Mutating a minibinder against a bacterial cyclase

The target was a bacterial cyclase, or possibly one domain of it, with this sequence: MLIDLSVKVTRSSNKDALDNEKMVSFGHSGTHFDVMNKEFPLVFTKRKGIVFDVSGIFDRDIDVSDIDISFVEADMFIAFYTGFIEKEYYGTKVYFTLHPQLSDELIDQLIHRRVSIIGIDFAGVRRGIEHTPKDQYCADKGIFIIENLCNLGKVLNGKNIMKFTANTYPINFAGMTGLPCRVVAEVE

The starting design was a 64-residue minibinder: MELTEEQKQLKFLMTEFAGEAFYWVGMPLDEILKQIEEYLKKKTDDEEFIAYVVEYVKEELEKN

The two are predicted to dock like this:
């Protein structure tokens, strides 16, 4: 069964990106891969994936103890389901400012375990001015963030954890820090 | 201004933050510039560089 993890981007959701070619990178539109100043590793196109249900956490950072870290292996696509994109809707100010966060310790544990991709259904692993430096920190370690995933709850299908096969196809833009991407989950 | 590699990276990150904050979040320009200044002061004591980045971002955002 194929589940599309990518948000639908409409003409209206791209209006500000279309009006500003210098500062706004439309590479950060919708579901996208935060490539920063690196290149998309082509081997990351297909990865073993796992999604963790962390939707019960809204008043603190999502931390290592909120998942069973023993399921995290090298070369995986690790996804975190919060439900935030379904509740607050992609593109609103609340969506961009009040989203959940991953703790610095959780991010460092994922880096230590040499995962390929951290996938989230919210606007960034950190809020505000810490967001972009954290994306770069991960990229410098060869670990990349995909933001604004959707339908992770459908992958879980009422469970707290679900394995899937991740298929990730970013647009091959040069000179952009974000690559809009189609992400499709294969669930057995 | 001639920048070190570390300063080029900081400028790059602050420029990316500014674009996201201004166009996607709708943060006021004065708040963006204040946050950039405060962040950079934690990373370096090169006041000429900090002022350069703040002015660079201000000029870039005011063009629109």
């Amino acid at each position: 069964m194929l589940i599309d993890l990518s948000v639908k981007v409409t003409r209206s959701s791209n209006k500000d990106a279309l009006d500003n070619e210098k500062m706004v990178s439309f590479g950060h539109s919708g579901t996208h891969f935060d490539v920063m100043n690196k290149e998309f590793p082509l081997v990351f196109t297909k990865r073993k994936g796992i999604v963790f249900d962390v939707s019960g956490i809204f008043d603190r950072d999502i931390d290592v103890s909120d998942i069973d870290i023993s399921f995290v292996e090298a070369d995986m696509f690790i996804a975190f389901y919060t439900g935030f994109i379904e509740k607050e809707y992609y593109g609103t100010k609340v969506y961009f400012t009040l989203h959940p966060q991953l703790s610095d310790e959780l991010i460092d544990q994922l880096i230590h375990r040499r995962v390929s991709i951290i996938g989230i259904d919210f606007a960034g692993v950190r809020r505000g001015i810490e967001h972009t430096p954290k994306d770069q920190y991960c990229a410098d370690k060869g670990i990349f963030i995909i933001e604004n995933l959707c339908n992770l709850g459908k992958v879980l299908n009422g469970k707290n954890i679900m394995k899937f096969t991740a298929n990730t196809y970013p647009i091959n833009f040069a000179g952009m820090t974000g690559l809009p991407c189609r992400v499709v989950a294969e669930v057995e | 201004m001639e920048l070190t590699e570390e300063q080029k990276q900081l400028k790059f990150l602050m420029t990316e933050f500014a674009g996201e904050a201004f166009y996607w979040v709708g943060m006021p320009l004065d708040e963006i510039l204040k946050q950039i200044e405060e962040y950079l002061k934690k990373k370096t004591d090169d006041e000429e560089f900090i002022a350069y980045v703040v002015e660079y971002v201000k000029e870039e955002l005011e063009k629109n």

Nothing was tested at the bench, and all structures and effects on binding here are computed predictions.

The binder met the target mainly through its first helix. Binder F12 and E16 lay against target T177, while binder L13, M14 and F17 covered the target's G128–I129 loop and the helix carrying T132, P133 and Q136, joined by Y39 from the binder's second helix. Farther along, binder E20 met target H28, binder Y23 hydrogen-bonded to target N20, and binder W24 sat among target A17, V24, S29 and F96. The binder's C-terminal end rested near target N20 and M23. This design was the first baseline, and each candidate was built on and compared with the baseline of the moment.

The first candidate carried F12→H, replacing a ring that rested on target T177. It ranked about the same, so F12 stayed. Histidine also lay against T177, which suggested that this contact could accommodate a more polar ring.

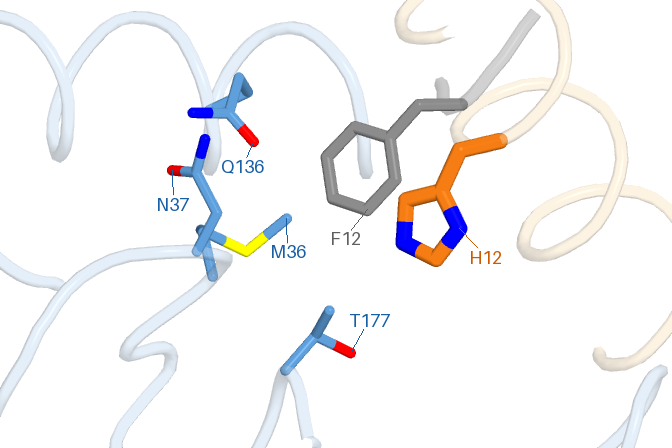
F12→H beside target M36, N37 and T177, with the old side chain gray, the new one orange and target residues blue. Only one of the repeated predictions is pictured each time, with dashes for its possible hydrogen bonds; the discussion ignores those that don't recur across predictions.

Next came L13→K with E16→Q. The leucine had touched target T132, P133 and Q136, and the glutamate had hydrogen-bonded to target T177. The predicted effect was strongly negative, and the pair was dropped. No reliable placement on the target emerged. A charge in a packed site or a lost charge at position 16 could have been responsible, but the two could not be separated.

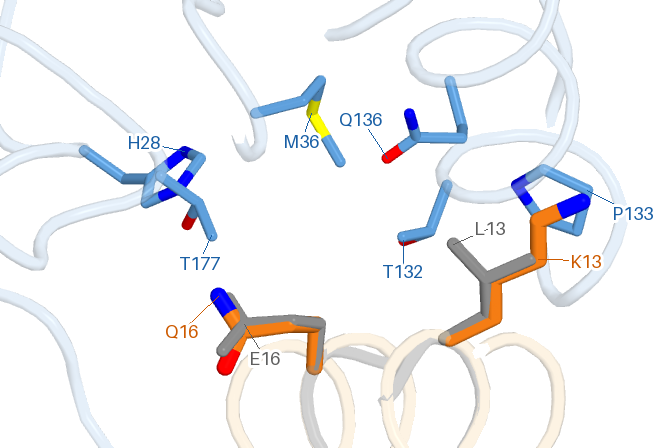
L13→K and E16→Q overlaid on the baseline pose, near target T132, P133, Q136 and T177.

E16→R and F17→N changed that same glutamate and the ring lying over target G128 and I129. This candidate ranked far lower and was discarded. Its position on the target was too uncertain for contacts to show which mutation was at fault.

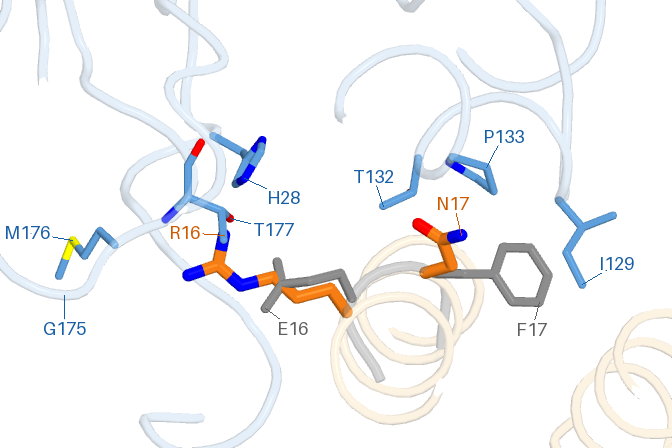
E16→R and F17→N overlaid on the baseline pose, near target I129, T132 and T177.

F17→N was then made alone, again removing the ring from target G128 and I129. The result was expected to be a stronger binder and became the baseline. Asparagine kept contact with I129 and added hydrogen bonds to the G128 backbone and to target T132, apparently satisfying polar groups that phenylalanine could only cover. The previous candidate differed from this one only by R16, which traced its loss to the arginine.

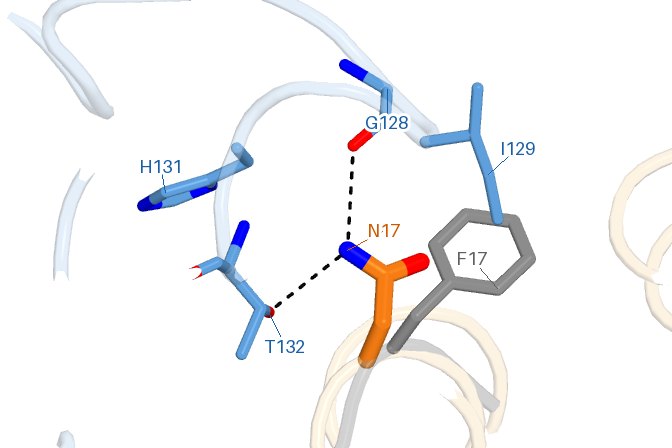
F17→N among target G128, I129, H131 and T132.

N17→S and W24→T shortened both that asparagine and the tryptophan, which now touched target N14, A17, S25, H28, S29 and F96. The predicted effect was negative, and neither was kept. The binder shifted, and its E16 lost the hydrogen bond to target T177. Serine still bonded to target T132, but threonine retained only F96 of the tryptophan's partners, probably leaving that broad site underfilled. Either mutation may have contributed.

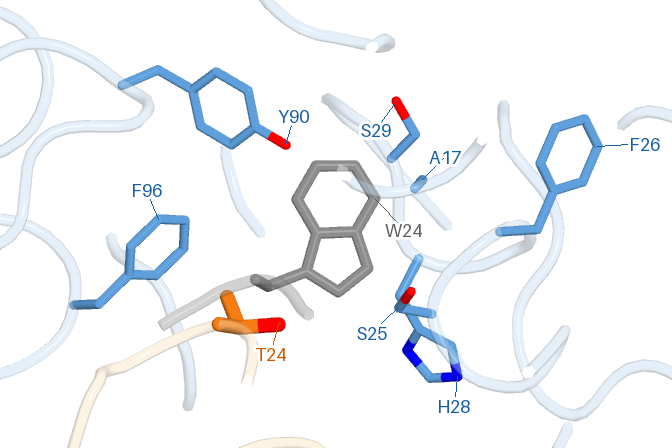
W24→T with target A17, S25, H28, S29 and F96.

The following candidate combined E20→S and Y39→L. The glutamate had grazed target H28 and H131, and the tyrosine had leaned on target I129 and P133. It was expected to be a much weaker binder and was set aside. There was no dependable pose to explain why, though both replacements were shorter and may have failed to reach the target.

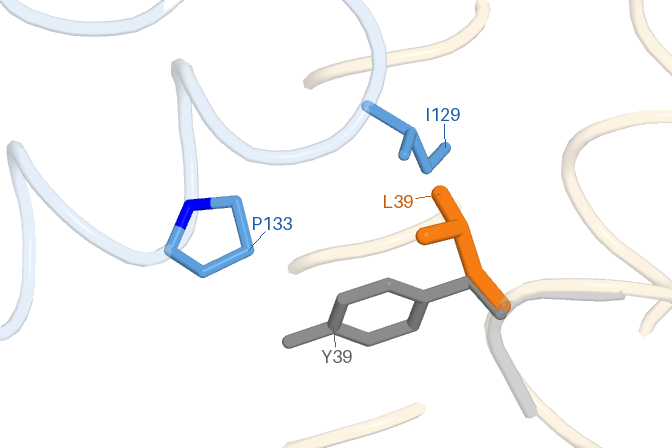
Y39→L overlaid on the baseline pose, beside target I129 and P133.

Y23→L and W24→H altered neighboring aromatics: the tyrosine touching target N20 and M23, and the tryptophan spanning the site around target A17, S29 and F96. The candidate ranked lower, so the baseline held. Leucine only brushed target D16 and S25, while histidine hydrogen-bonded to S25 and kept F96 but lost the other contacts. Reduced packing surface across the pair was the likely cost.

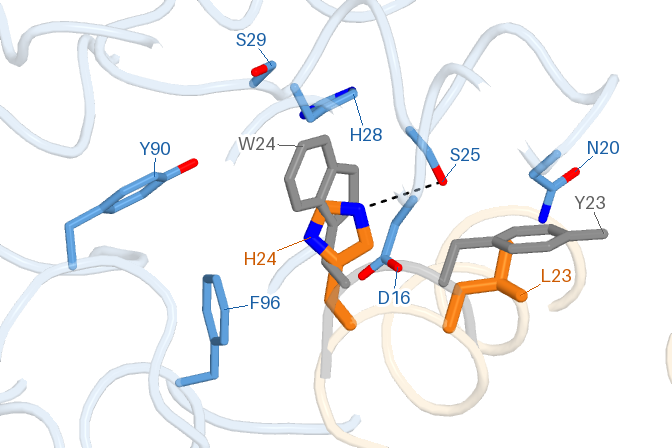
Y23→L and W24→H with target D16, N20, S25 and F96.

F12→Y added a hydroxyl to the ring on target T177, and Y23→H replaced the tyrosine bonded to target N20. Together they had a large negative predicted effect and were not retained. The complex could not be modelled with confidence, leaving no structural explanation for why two ring-for-ring exchanges cost so much.

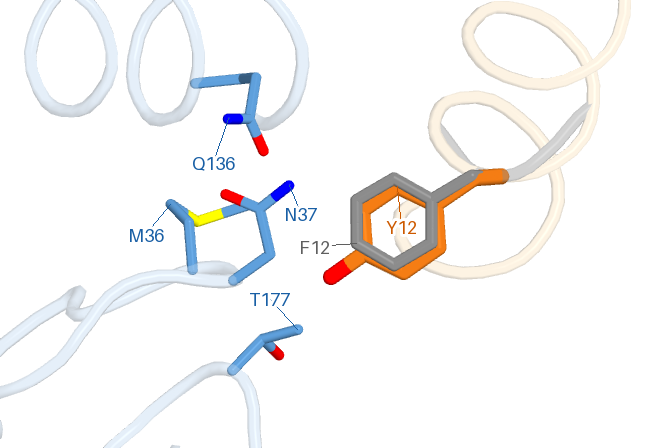
F12→Y overlaid on the baseline pose, near target M36, N37 and T177.

E16→R was next paired with Y39→M, changing the hydrogen-bond partner of target T177 and the ring on target I129 and P133. This ranked far below the baseline and was dropped, with no trustworthy pose. Arginine at 16 had already been costly beside N17, perhaps through its length or reversed charge, so little could be learned about the methionine.

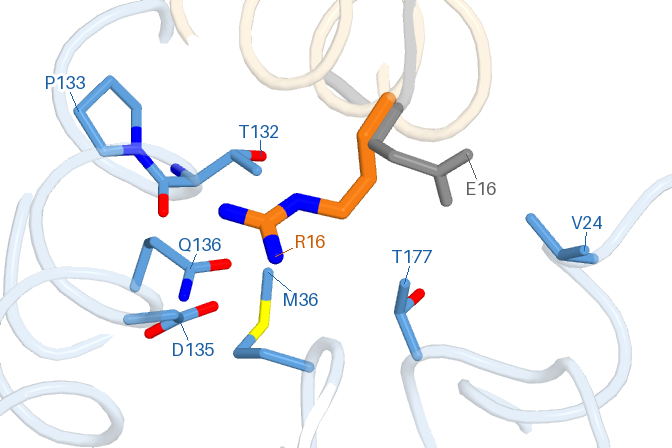
E16→R overlaid on the baseline pose, near target M36, D135, Q136 and T177.

N17→Q lengthened the amide bonded to target G128 and T132, and N64→H replaced the terminal residue bonded to target N20. A weaker binder was expected, and both asparagines stayed. Glutamine still bonded to G128 and T132, but binder L13 came away from T132, and H64 found no lasting partner. The longer amide may have nudged the helix, although the lost terminal bond could also have mattered.

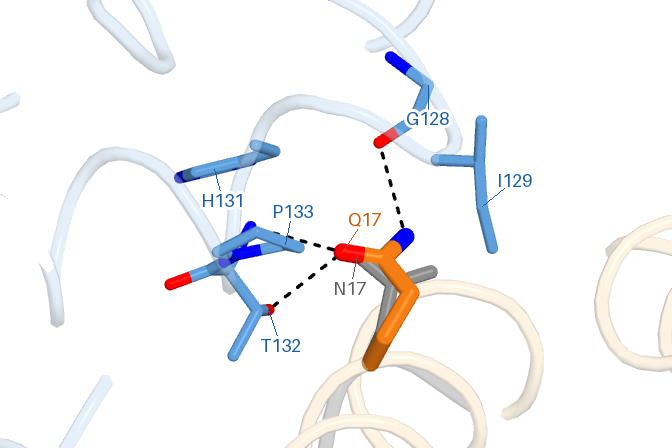
N17→Q among target G128, I129, T132 and P133.

M14→Q and N17→H changed two residues that touched target I129, the second also bonding to target G128 and T132. The predicted effect was sharply negative, and the baseline was unchanged. Without a credible pose the cause stayed open. Less nonpolar cover for I129 and a ring too bulky for the asparagine's place were both plausible.

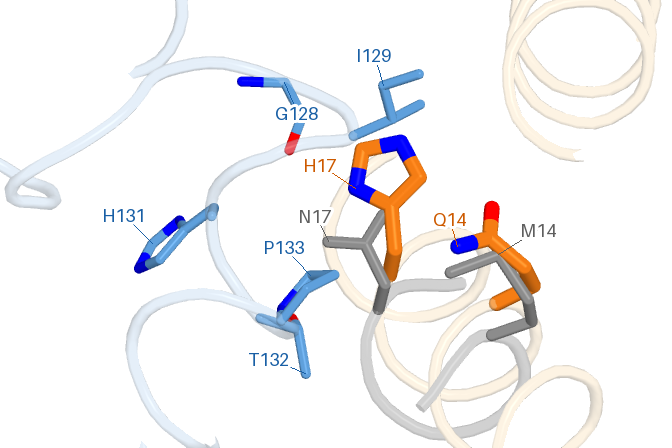
M14→Q and N17→H overlaid on the baseline pose, near target G128, I129 and T132.

Q9→K and L13→I followed. The glutamine had only skimmed target Q136 and D140, and the leucine had sat against target T132, P133 and Q136. This candidate ranked higher, and both mutations entered the baseline. Lysine formed a salt bridge with D140, and isoleucine kept the leucine's partners. Binder F12 also reached target N37, while binder N64 lost its bond to target N20. The charge pair was an appealing explanation, but neither mutation was tested alone.

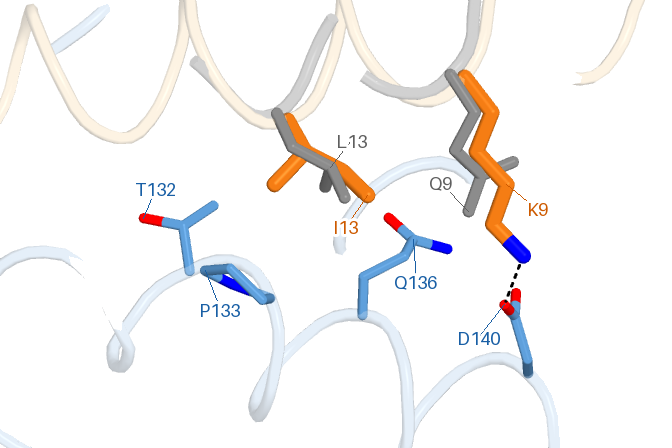
Q9→K and L13→I along target T132, P133, Q136 and D140.

Y23→F removed the hydroxyl from a residue that both touched and hydrogen-bonded to target N20. The predicted effect was about neutral, and tyrosine remained. Phenylalanine lay against target N20 and S25 without the bond, suggesting that the ring mattered more than its hydroxyl.

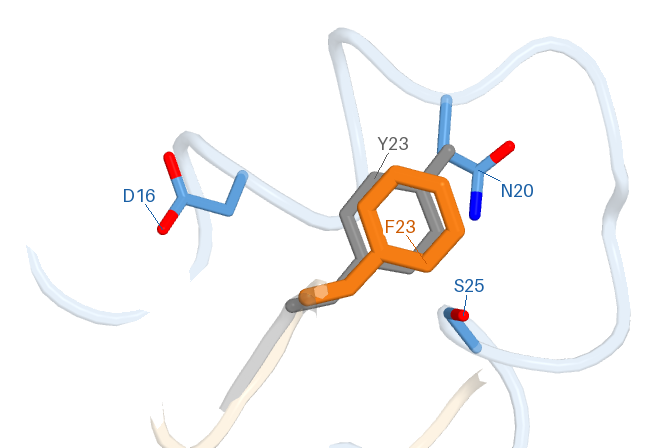
Y23→F beside target D16, N20 and S25.

N17→D put an acid in place of the amide bonded to target G128 and T132, while K63→G changed a loop residue with no persistent target contact. The candidate was expected to bind far more weakly and was rejected. Aspartate still bonded to T132 but not to the G128 backbone. Its side chain cannot donate a hydrogen bond to a carbonyl, and its charge may have been poorly accommodated there. An effect of glycine on the binder's own structure could not be excluded.

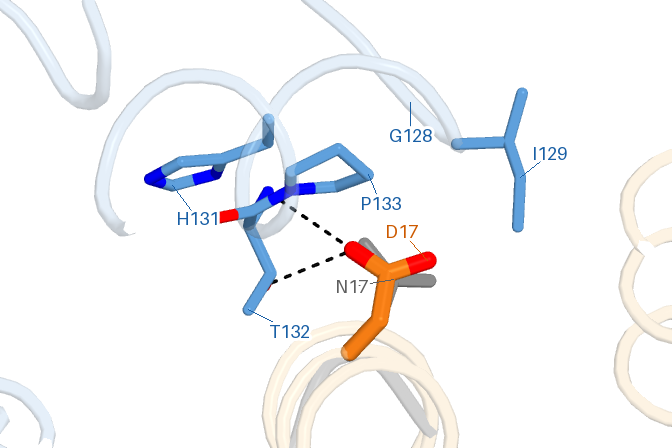
N17→D among target G128, I129, H131 and T132.

E20→H and V25→E replaced a glutamate that by now hydrogen-bonded to target H28 and a valine in glancing contact with target K93, F96 and T97. The predicted effect was positive, and both were adopted. Histidine lay against target H131 and hydrogen-bonded to it, and the new glutamate rested on T97. Binder Q35 gained contact with target I129, while binder W24 lost target H28. A closer fit at either mutated site could have accounted for the gain.

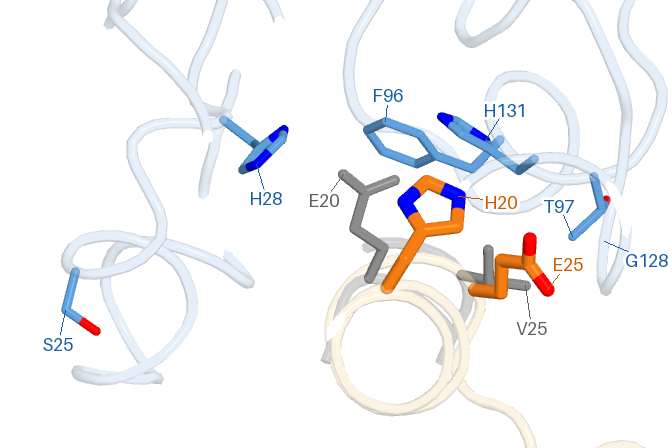
E20→H and V25→E with target H28, F96, T97 and H131.

That candidate was the best overall, carrying Q9→K, L13→I, F17→N, E20→H and V25→E. It ranked far higher than the starting design, and its interface was predicted with confidence.

Its sequence was: MELTEEQKKLKFIMTENAGHAFYWEGMPLDEILKQIEEYLKKKTDDEEFIAYVVEYVKEELEKN

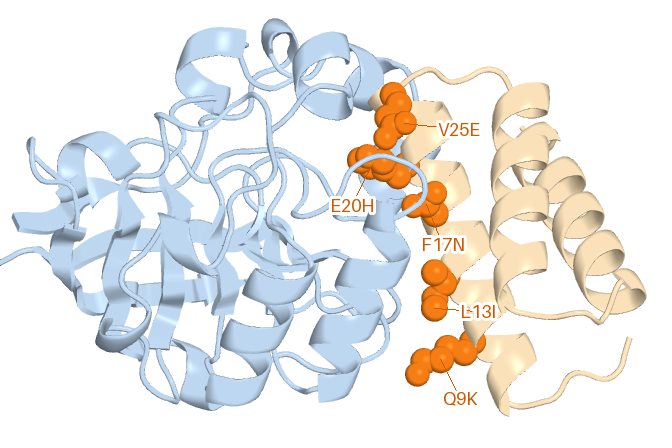
The whole final complex, with the target pale blue, the binder pale orange and side chains that differ from the start as orange spheres.

Against this target, the predictions favored a helix with well-placed polar groups flanked by packing residues. The clearest preference was asparagine at binder position 17, a compact, neutral donor and acceptor facing target G128, I129 and T132. Glutamate at binder 16, bonded to target T177, was strongly preferred to arginine. Packing came from binder F12 on target M36, N37 and T177, from binder I13, M14 and Y39 around target I129 and P133, and from the large binder W24 between target A17 and F96. Tyrosine and phenylalanine served about equally at binder 23. Binder K9, opposite target D140, was favored together with I13, as was binder H20, opposite target H131, together with E25.

Besides arginine at 16, the predictions disfavored binders with serine, glutamine, histidine or aspartate at 17, smaller residues at 24, nonaromatic residues at 39, leucine or histidine at 23, or polar residues at 13 and 14. Those all came from paired mutations, so they are cautions rather than verdicts on any single side chain.